Client: A glutamate sits on a helix of my target, a DUF3572 family protein from Paracoccaceae, next to a largely nonpolar patch. I have a nanobody against that site.

The target sequence is MKNPGKPPVYGREAAETLGAQALEWLAGDPERLTGFLGASGLSPRELMTRASDPAILGAILDHLMTSDDLVMAFCDAMGLSYLAPQAARAVLPGGETWHWT

The starting nanobody is QVQLQESGGGLVQAGGSLRLSCTYSGQLAPFYPMGWFRQAPGKERETVATITPVLGTTQYADAVKGRFTISRDNAKDTVYLEMNSLKPEDTAVYYCASWYYDSSGRERYNWGQGTQVTVSS

In silico complex, binder last:
Amino acid sequence: MKNPGKPPVYGREAAETLGAQALEWLAGDPERLTGFLGASGLSPRELMTRASDPAILGAILDHLMTSDDLVMAFCDAMGLSYLAPQAARAVLPGGETWHWT
Amino acid sequence: QVQLQESGGGLVQAGGSLRLSCTYSGQLAPFYPMGWFRQAPGKERETVATITPVLGTTQYADAVKGRFTISRDNAKDTVYLEMNSLKPEDTAVYYCASWYYDSSGRERYNWGQGTQVTVSS
Repeated sequence: MKNPGKPPVYGREAAETLGAQALEWLAGDPERLTGFLGASGLSPRELMTRASDPAILGAILDHLMTSDDLVMAFCDAMGLSYLAPQAARAVLPGGETWHWT
Repeated sequence: QVQLQESGGGLVQAGGSLRLSCTYSGQLAPFYPMGWFRQAPGKERETVATITPVLGTTQYADAVKGRFTISRDNAKDTVYLEMNSLKPEDTAVYYCASWYYDSSGRERYNWGQGTQVTVSS
């Protein structure tokens, strides 16, 4: 079900919380987690060690937004507007210069 | 593969305290939600407390709110349950668990062996 609310406005702390929620959601499904680890080149230990790093949380949101199915599944699971990941990403570091390789 | 091992159970008088520990292993285990569950004789297993892996968000059964505290220390690969103001009704085998979601969205649980907590009046 779509979340038809107003576009969310994120401060830095709320965006970091959303990123952490995204990581928890992603990690709850081993296939999804493995997909991110592969795309980012991070080991599981590196990711957990840096799970509170705003740049890593931004990268998590970037990863979700590479696939409409993935980002919509996250937002549906959390009861969020489909605009929420983009809004949160905008206030986290690394968005303009981050590239998946 | 996640493996879980509980410790800290025992016999305690009503009003007393215990701390349960659950060590976990497995490469992805730090990322899974975890919790404590209990089963008294003749009853179904019930949720006691849960904690999420990154945010540390906790939930508690109504019967234990204010008396029990779940916490998690990924650096030690351990989940704890601090139990205070224990009542005879808390007598049960306590299980540690972690879970993930399969492709159909169903929760898939990994369980410890359980540790007995007995609260005498």

Consultant: The structures and binding effects we discuss are a model's estimates, not measurements. Numbering is sequential along each chain, rather than by antibody convention.

That glutamate is Glu24, and the binder's CDR2 loop hydrogen-bonds to it. CDR1 covers the patch around target Leu33, Pro44 and Met48, while CDR3 meets target Gly28 and Pro30. Each step is compared with the template, meaning the best design so far.

Client: Characterise the binding outcome of Thr52 to Ser, in the binder's CDR2.

Consultant: Essentially unchanged binding is predicted. Both side chains hydrogen-bond to target Glu24 through a hydroxyl, so threonine's extra methyl seems to add little. The template keeps Thr52.

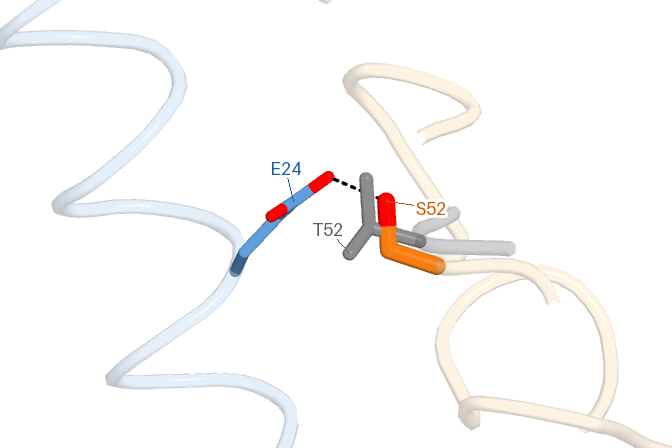
Thr52 to Ser beside Glu24, with the old side chain gray, the new one orange and target residues blue. Throughout, dashed lines are the polar contacts of just the one model drawn; the text follows the consensus of the predictions, so the two can differ.

Client: How does the Leu55 to Tyr variant bind compared with the template?

Consultant: More weakly, in the prediction. Leu55, in CDR2, rests on target Ala20, Gln21 and Glu24, and its backbone hydrogen-bonds to Glu24. The variant cannot be placed reliably, so I can only infer that a long aromatic side chain fits poorly against this helix.

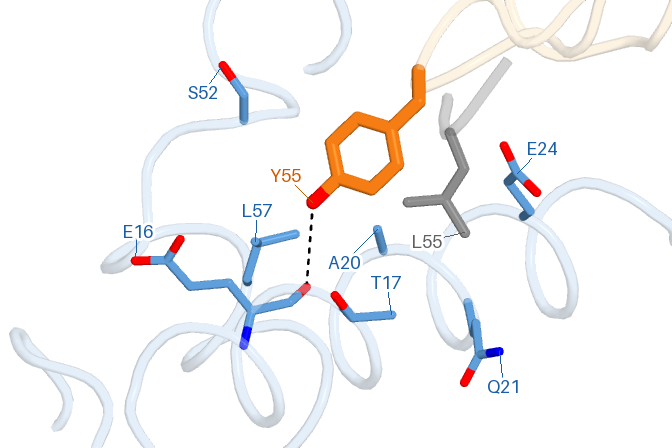
Leu55 to Tyr, with target Glu16, Thr17, Ala20, Gln21 and Glu24.

Client: Say we engineer in Val54 to Ala. Gain, loss or no real change?

Consultant: A predicted loss. Val54, also in CDR2, nestles against target Ala20, Leu23 and Glu24, with a backbone hydrogen bond to Glu24. The variant's placement is uncertain, but alanine probably leaves that nonpolar space underfilled.

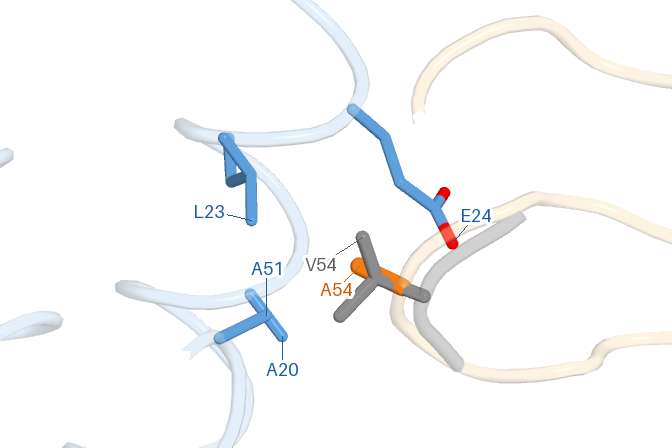
Val54 to Ala, with target Ala20, Leu23, Glu24 and Ala51.

Client: Would you expect Thr52 to Met to loosen the hold?

Consultant: No, the modelled hold is about the same. Methionine gives up the hydrogen bond to target Glu24 and lies against that residue instead. The bond is apparently dispensable when a flexible side chain supplies contact in its place. Thr52 stays.

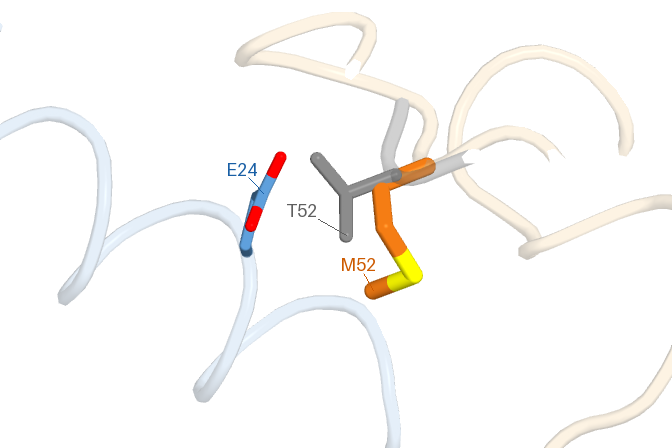
Thr52 to Met beside target Glu24.

Client: What is the outcome of Pro30 to Met, in the binder's CDR1?

Consultant: Improved binding is predicted. Proline touches only target Met48, whereas methionine also reaches Pro44 and Arg45. Binder Tyr32 gains contact with the target's own Pro30 too. A longer, pliable nonpolar side chain probably covers this patch better. This variant becomes the template.

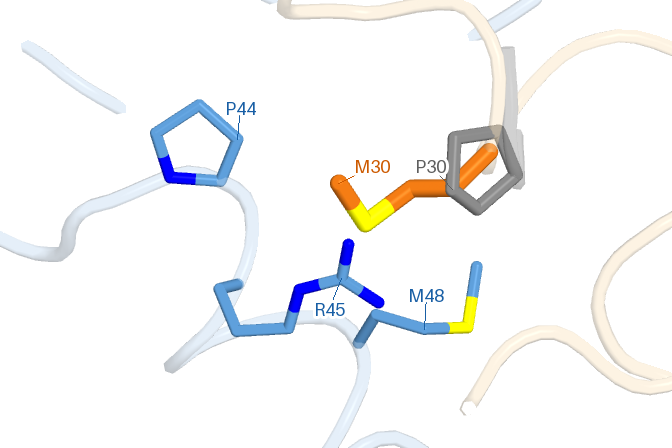
Pro30 to Met, with target Pro44, Arg45 and Met48.

Client: How does Thr52 to Pro compare with that template?

Consultant: It is predicted to bind far more weakly, and no dependable binding position emerges. Proline lacks the hydroxyl that bonds to target Glu24, but so does methionine, which is tolerated. The likelier cause is its ring distorting the CDR2 backbone.

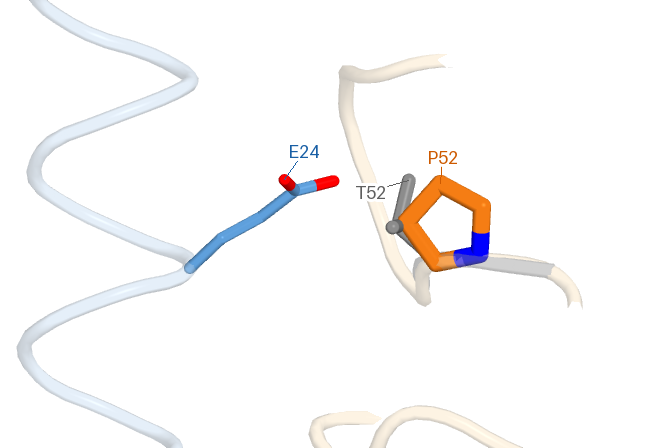
Thr52 to Pro beside target Glu24, with the variant laid onto the earlier design's pose.

Client: Suppose we put Tyr32 to His into CDR1. Gain or loss?

Consultant: No real change is expected. Tyrosine leans on target Pro30, while histidine only grazes Ala27. That contact with Pro30 seems to count for little, and the template keeps Tyr32.

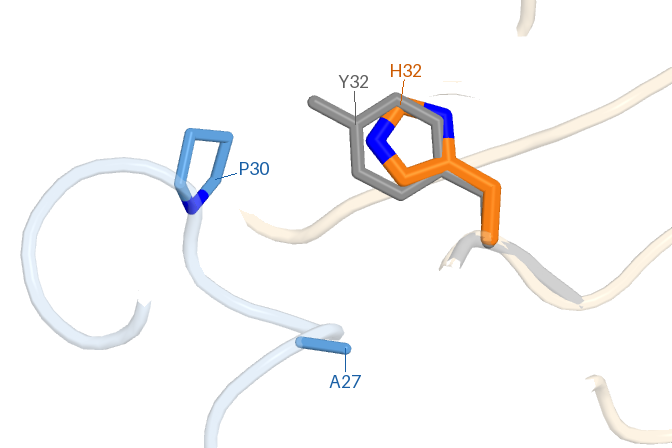
Tyr32 to His, with target Ala27 and Pro30.

Client: Would Leu28 to Phe, Gly56 to Pro and Gly105 to Asp together loosen the hold?

Consultant: No, they tighten it greatly in the prediction. In CDR1, Phe28 keeps leucine's contacts with target Pro30, Leu33 and Pro44 and adds Leu37. Position 56 in CDR2 only brushes Glu24, and position 105 in CDR3 has no lasting contact, before or after. Binder Tyr32 leaves target Pro30, and Leu55 leaves Gln21.

Broader nonpolar coverage by the ring is a plausible cause, but no single replacement can take the credit. All three enter the template.

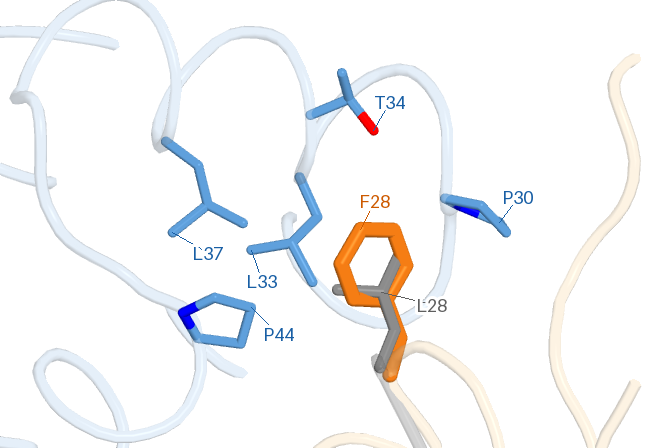
Leu28 to Phe, with target Pro30, Leu33, Thr34, Leu37 and Pro44.

Client: Characterise the outcome of Met34 to Val, in CDR1.

Consultant: Binding is predicted to improve. Neither side chain makes sustained contact with the target, so the contacts do not explain it. An effect on how the loop is supported is only a guess. Val34 joins the template.

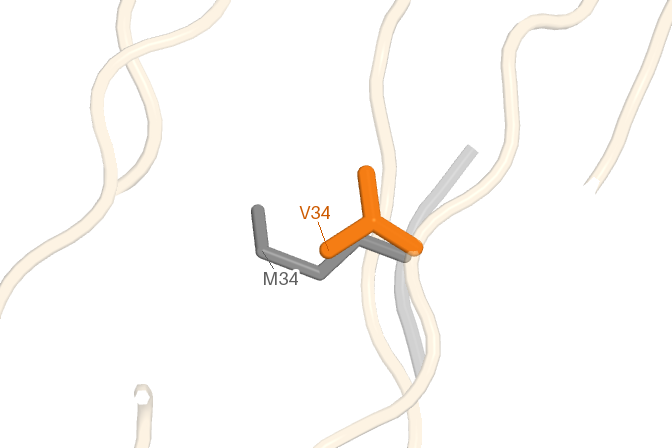
Met34 to Val, with no target residue close enough to be drawn.

Client: Describe how the Thr52 to Ile variant binds.

Consultant: Far more weakly than the template, as modelled. Isoleucine loses the hydrogen bond and scarcely reaches target Glu24. Binder Pro53 and Val54 also come off Glu24, and Val54's backbone bond breaks. New contacts from binder Phe31, Tyr32 and Leu55, to target Leu23, Ala27 and Glu16 respectively, do not compensate. Perhaps this bulky branched side chain pries the loop away where flexible methionine can adapt.

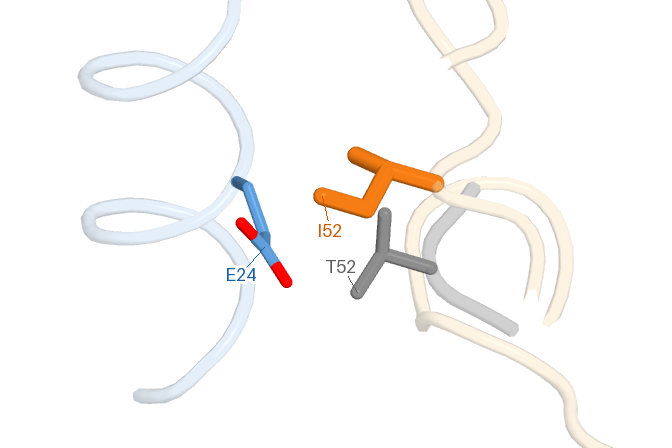
Thr52 to Ile beside target Glu24.

Client: Say we combine Phe31 to Tyr, Pro53 to Ile and Asp102 to Lys. Gain, loss or neither?

Consultant: A large predicted loss, with no trustworthy structure for the complex. In the template, Phe31 sits among target Ala27, Leu33, Pro44, Leu47 and Met48, Pro53 rests on Glu24, and Asp102 in CDR3 skims Asp29. A hydroxyl in that nonpolar pocket could be costly, as could losing proline's restraint on CDR2, but the effects cannot be separated.

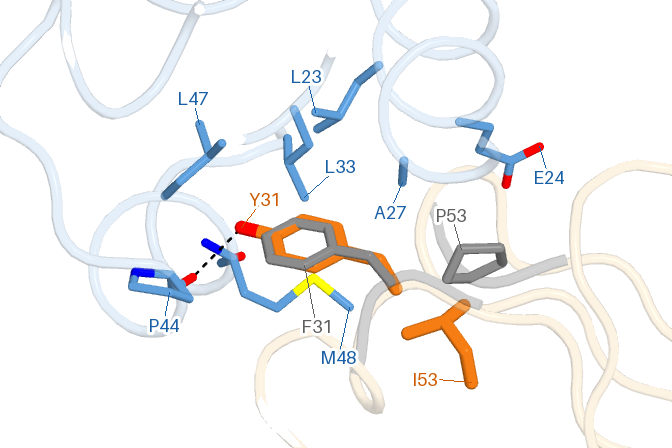
Phe31 to Tyr and Pro53 to Ile, with target Leu23, Glu24, Ala27, Leu33, Pro44, Leu47 and Met48.

Client: Would you expect Val54 to Trp to loosen the hold?

Consultant: Yes, the computed hold is much looser. In this template, valine touches target Ala20, Leu23, Glu24 and Ala51. Tryptophan loses Ala20, keeps the rest and the backbone bond, and adds Ala27 and Met48. However, binder Leu55 leaves target Thr17, and framework Asn74 loses its backbone hydrogen bond to target Arg45. The ring is probably too big, displacing other parts of the interface.

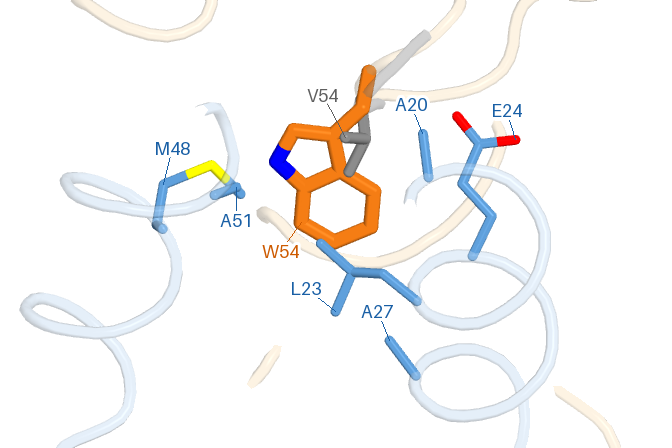
Val54 to Trp, with target Ala20, Leu23, Glu24, Ala27, Met48 and Ala51.

Client: What outcome does Pro56 to Leu give?

Consultant: Predicted binding is about unchanged. Either residue only brushes target Glu24. Binder Leu55 loses contact with target Thr17, and Asn74 with Met48, at no evident cost. Proline does not seem essential here, though the template retains it.

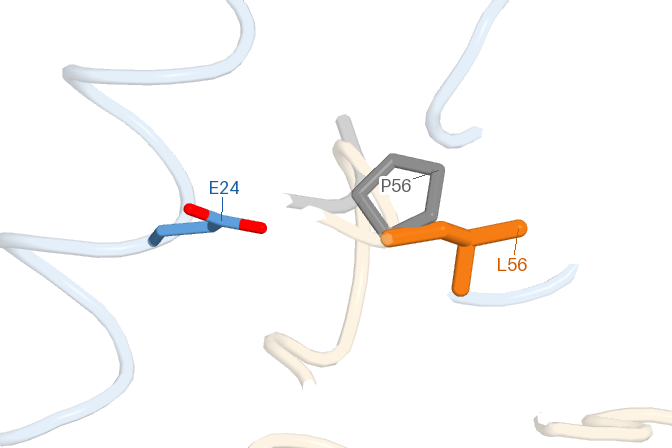
Pro56 to Leu beside target Glu24.

Client: How does a variant with Phe31 to Leu, Ser103 to Asn and Asp105 to Asn bind?

Consultant: Much as the template does, by prediction. Leu31 keeps target Leu33, Pro44 and Met48 but misses Ala27 and Leu47. Position 103 in CDR3 still grazes Glu31. Asp105 lies near the like-charged target Asp29 in the template, and asparagine removes that pairing. Binder Val54 loses target Leu23, and Asn74 its bond to Arg45. Relieved repulsion might offset the lost contacts, or each effect may be small. None is carried forward.

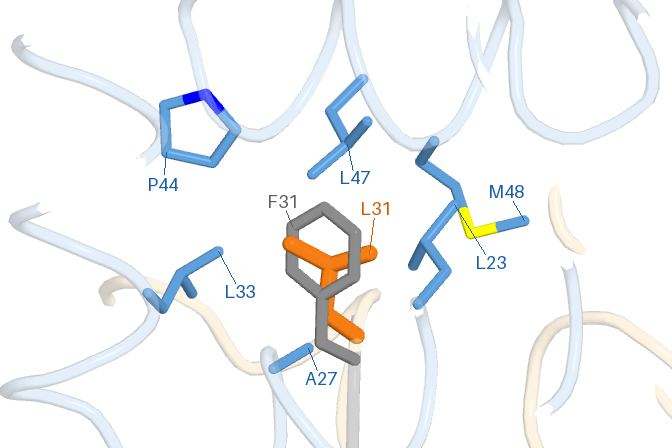
Phe31 to Leu, with target Leu23, Ala27, Leu33, Pro44, Leu47 and Met48.

Client: Say we engineer Tyr32 to Arg, Val54 to Ala and Ser103 to Pro. Gain or loss?

Consultant: A loss, in the model. Arg32 gives up light contact with target Ala27 and Pro30, and Pro103 with Glu31. Ala54 retains only Ala20 and Ala51. The binder shifts, and Thr52, position 54 and Leu55 all lose their hydrogen bonds to Glu24. Binder Phe31, Tyr100 and Tyr101 pick up target Leu23, Gly28 and Trp25 respectively. Ala54 is a suspect, since it also hurts alone in the starting design, but the others may contribute.

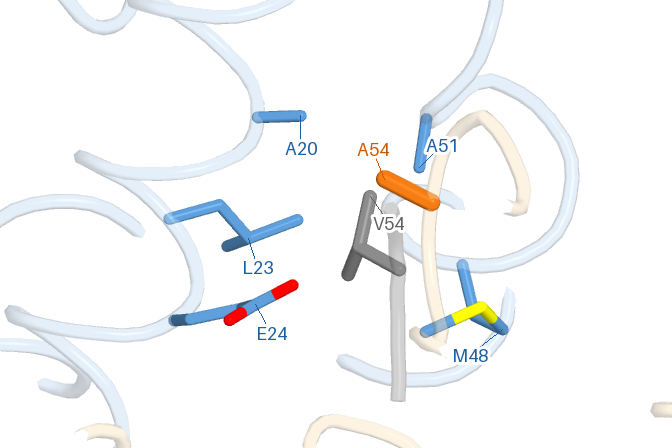
Val54 to Ala, with target Ala20, Leu23, Glu24, Met48 and Ala51.

Client: Would Val54 to Ile, Asp105 to Gly and Arg106 to Glu loosen the hold?

Consultant: No, the expected hold is about the same. Ile54 loses target Ala20 but keeps Leu23, Glu24, Ala51 and the backbone bond, while binder Leu55 leaves Thr17. Gly105 removes the like charge near target Asp29, and position 106 in CDR3 makes no regular contact either way. A medium aliphatic side chain seems acceptable at 54, at least in this combination. The template stands.

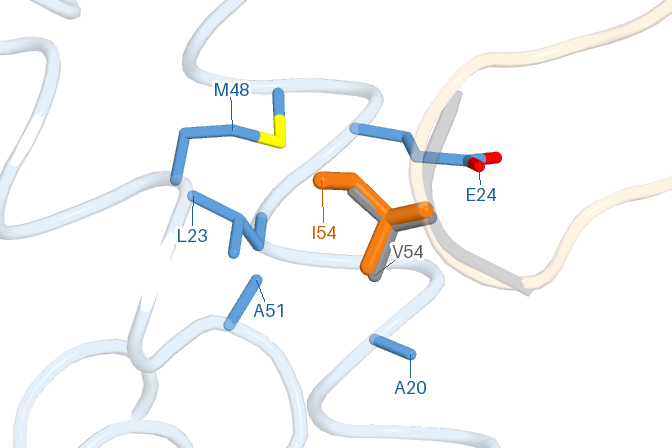
Val54 to Ile, with target Ala20, Leu23, Glu24, Met48 and Ala51.

Client: Characterise the outcome of Tyr100 to Val, in CDR3.

Consultant: Severely impaired binding is predicted. Tyrosine lies against target Pro30, whereas valine touches Gly28 instead. Binder Tyr101 loses its backbone-to-backbone hydrogen bond with Gly28, and Asp105 is no longer near Asp29. Aromatic rings stack well on proline, and this one may hold the loop in place for that bond.

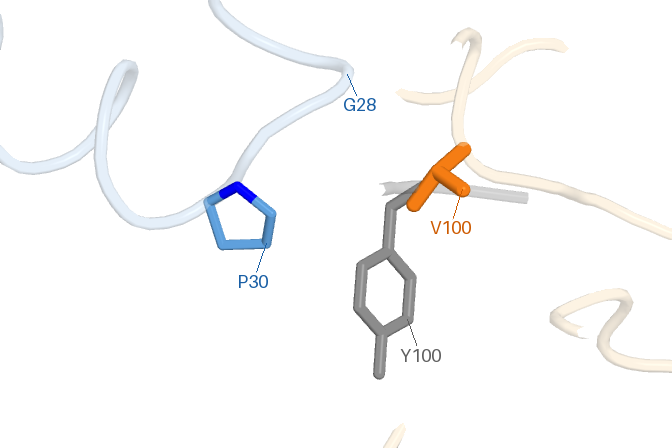
Tyr100 to Val, with target Gly28 and Pro30.

Client: And how does Tyr100 to Ile compare with the template?

Consultant: It is modelled to bind more weakly, though the drop is smaller than with valine. Isoleucine misses target Pro30 and hardly meets Gly28. Again Tyr101's bond disappears and Asp105 parts from Asp29, while binder Val54 also loses target Ala51. Being nonpolar is apparently not enough without the ring's shape and reach.

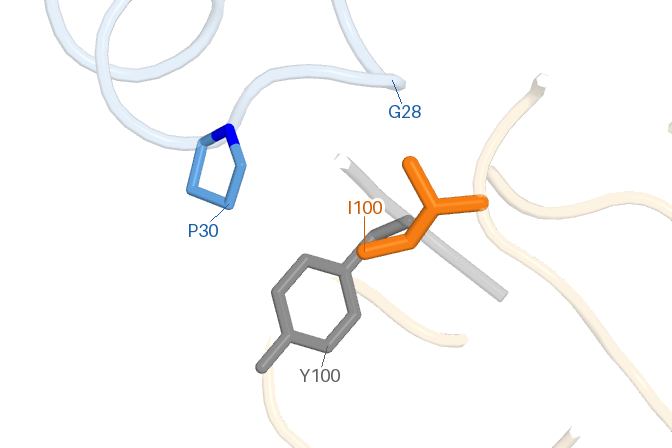
Tyr100 to Ile, with target Gly28 and Pro30.

Client: Say we engineer Phe28 to Val. Gain, loss or no real change?

Consultant: A computed loss. Valine keeps target Leu33 and Pro44 but falls short of Pro30 and Leu37, and binder Val54 loses target Ala51. This suggests that position 28 needs a large side chain to span the patch.

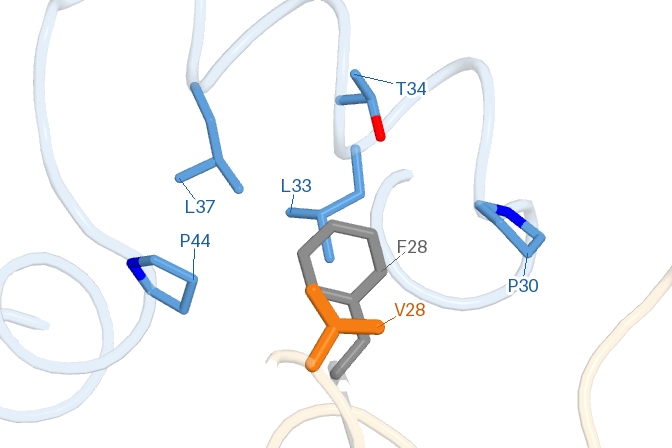
Phe28 to Val, with target Pro30, Leu33, Thr34, Leu37 and Pro44.

Client: Which design comes out best overall?

Consultant: The template carrying Leu28 to Phe, Pro30 to Met, Met34 to Val, Gly56 to Pro and Gly105 to Asp. It is predicted to bind far better than the start, with a confidently modelled interface.

Its sequence is QVQLQESGGGLVQAGGSLRLSCTYSGQFAMFYPVGWFRQAPGKERETVATITPVLPTTQYADAVKGRFTISRDNAKDTVYLEMNSLKPEDTAVYYCASWYYDSSDRERYNWGQGTQVTVSS

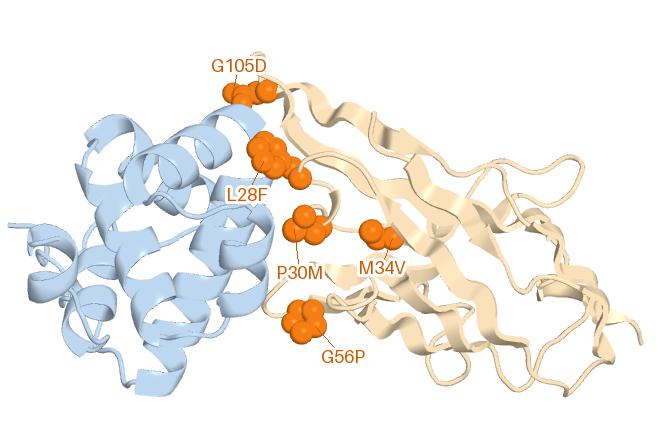
The whole final complex, with the target pale blue, the binder pale orange and side chains that differ from the start as orange spheres.

Client: So what does this target want from a binder?

Consultant: The predictions favor generous nonpolar side chains in CDR1: Phe28 reaching target Leu37, Met30 across Pro44, Arg45 and Met48, and Phe31 in the pocket by Leu33 and Leu47. Val34 is favored for reasons the contacts leave open.

In CDR2, they favor a loop seated on target Glu24, with threonine or serine at 52 (methionine is tolerated), a medium aliphatic residue at 54 and leucine at 55. In CDR3, they favor Tyr100 against target Pro30, with Tyr101's backbone bonded to Gly28. Framework Asn74 and Asp77 add a hydrogen bond and a salt bridge to target Arg45, though neither is varied here. Positions 32, 56 and 105 seem more forgiving.

The predictions argue against proline or isoleucine at 52, alanine or tryptophan at 54, tyrosine at 55, valine at 28, and valine or isoleucine at 100. Extra contacts do not appear to help when they cost the backbone hydrogen bonds that seat the binder.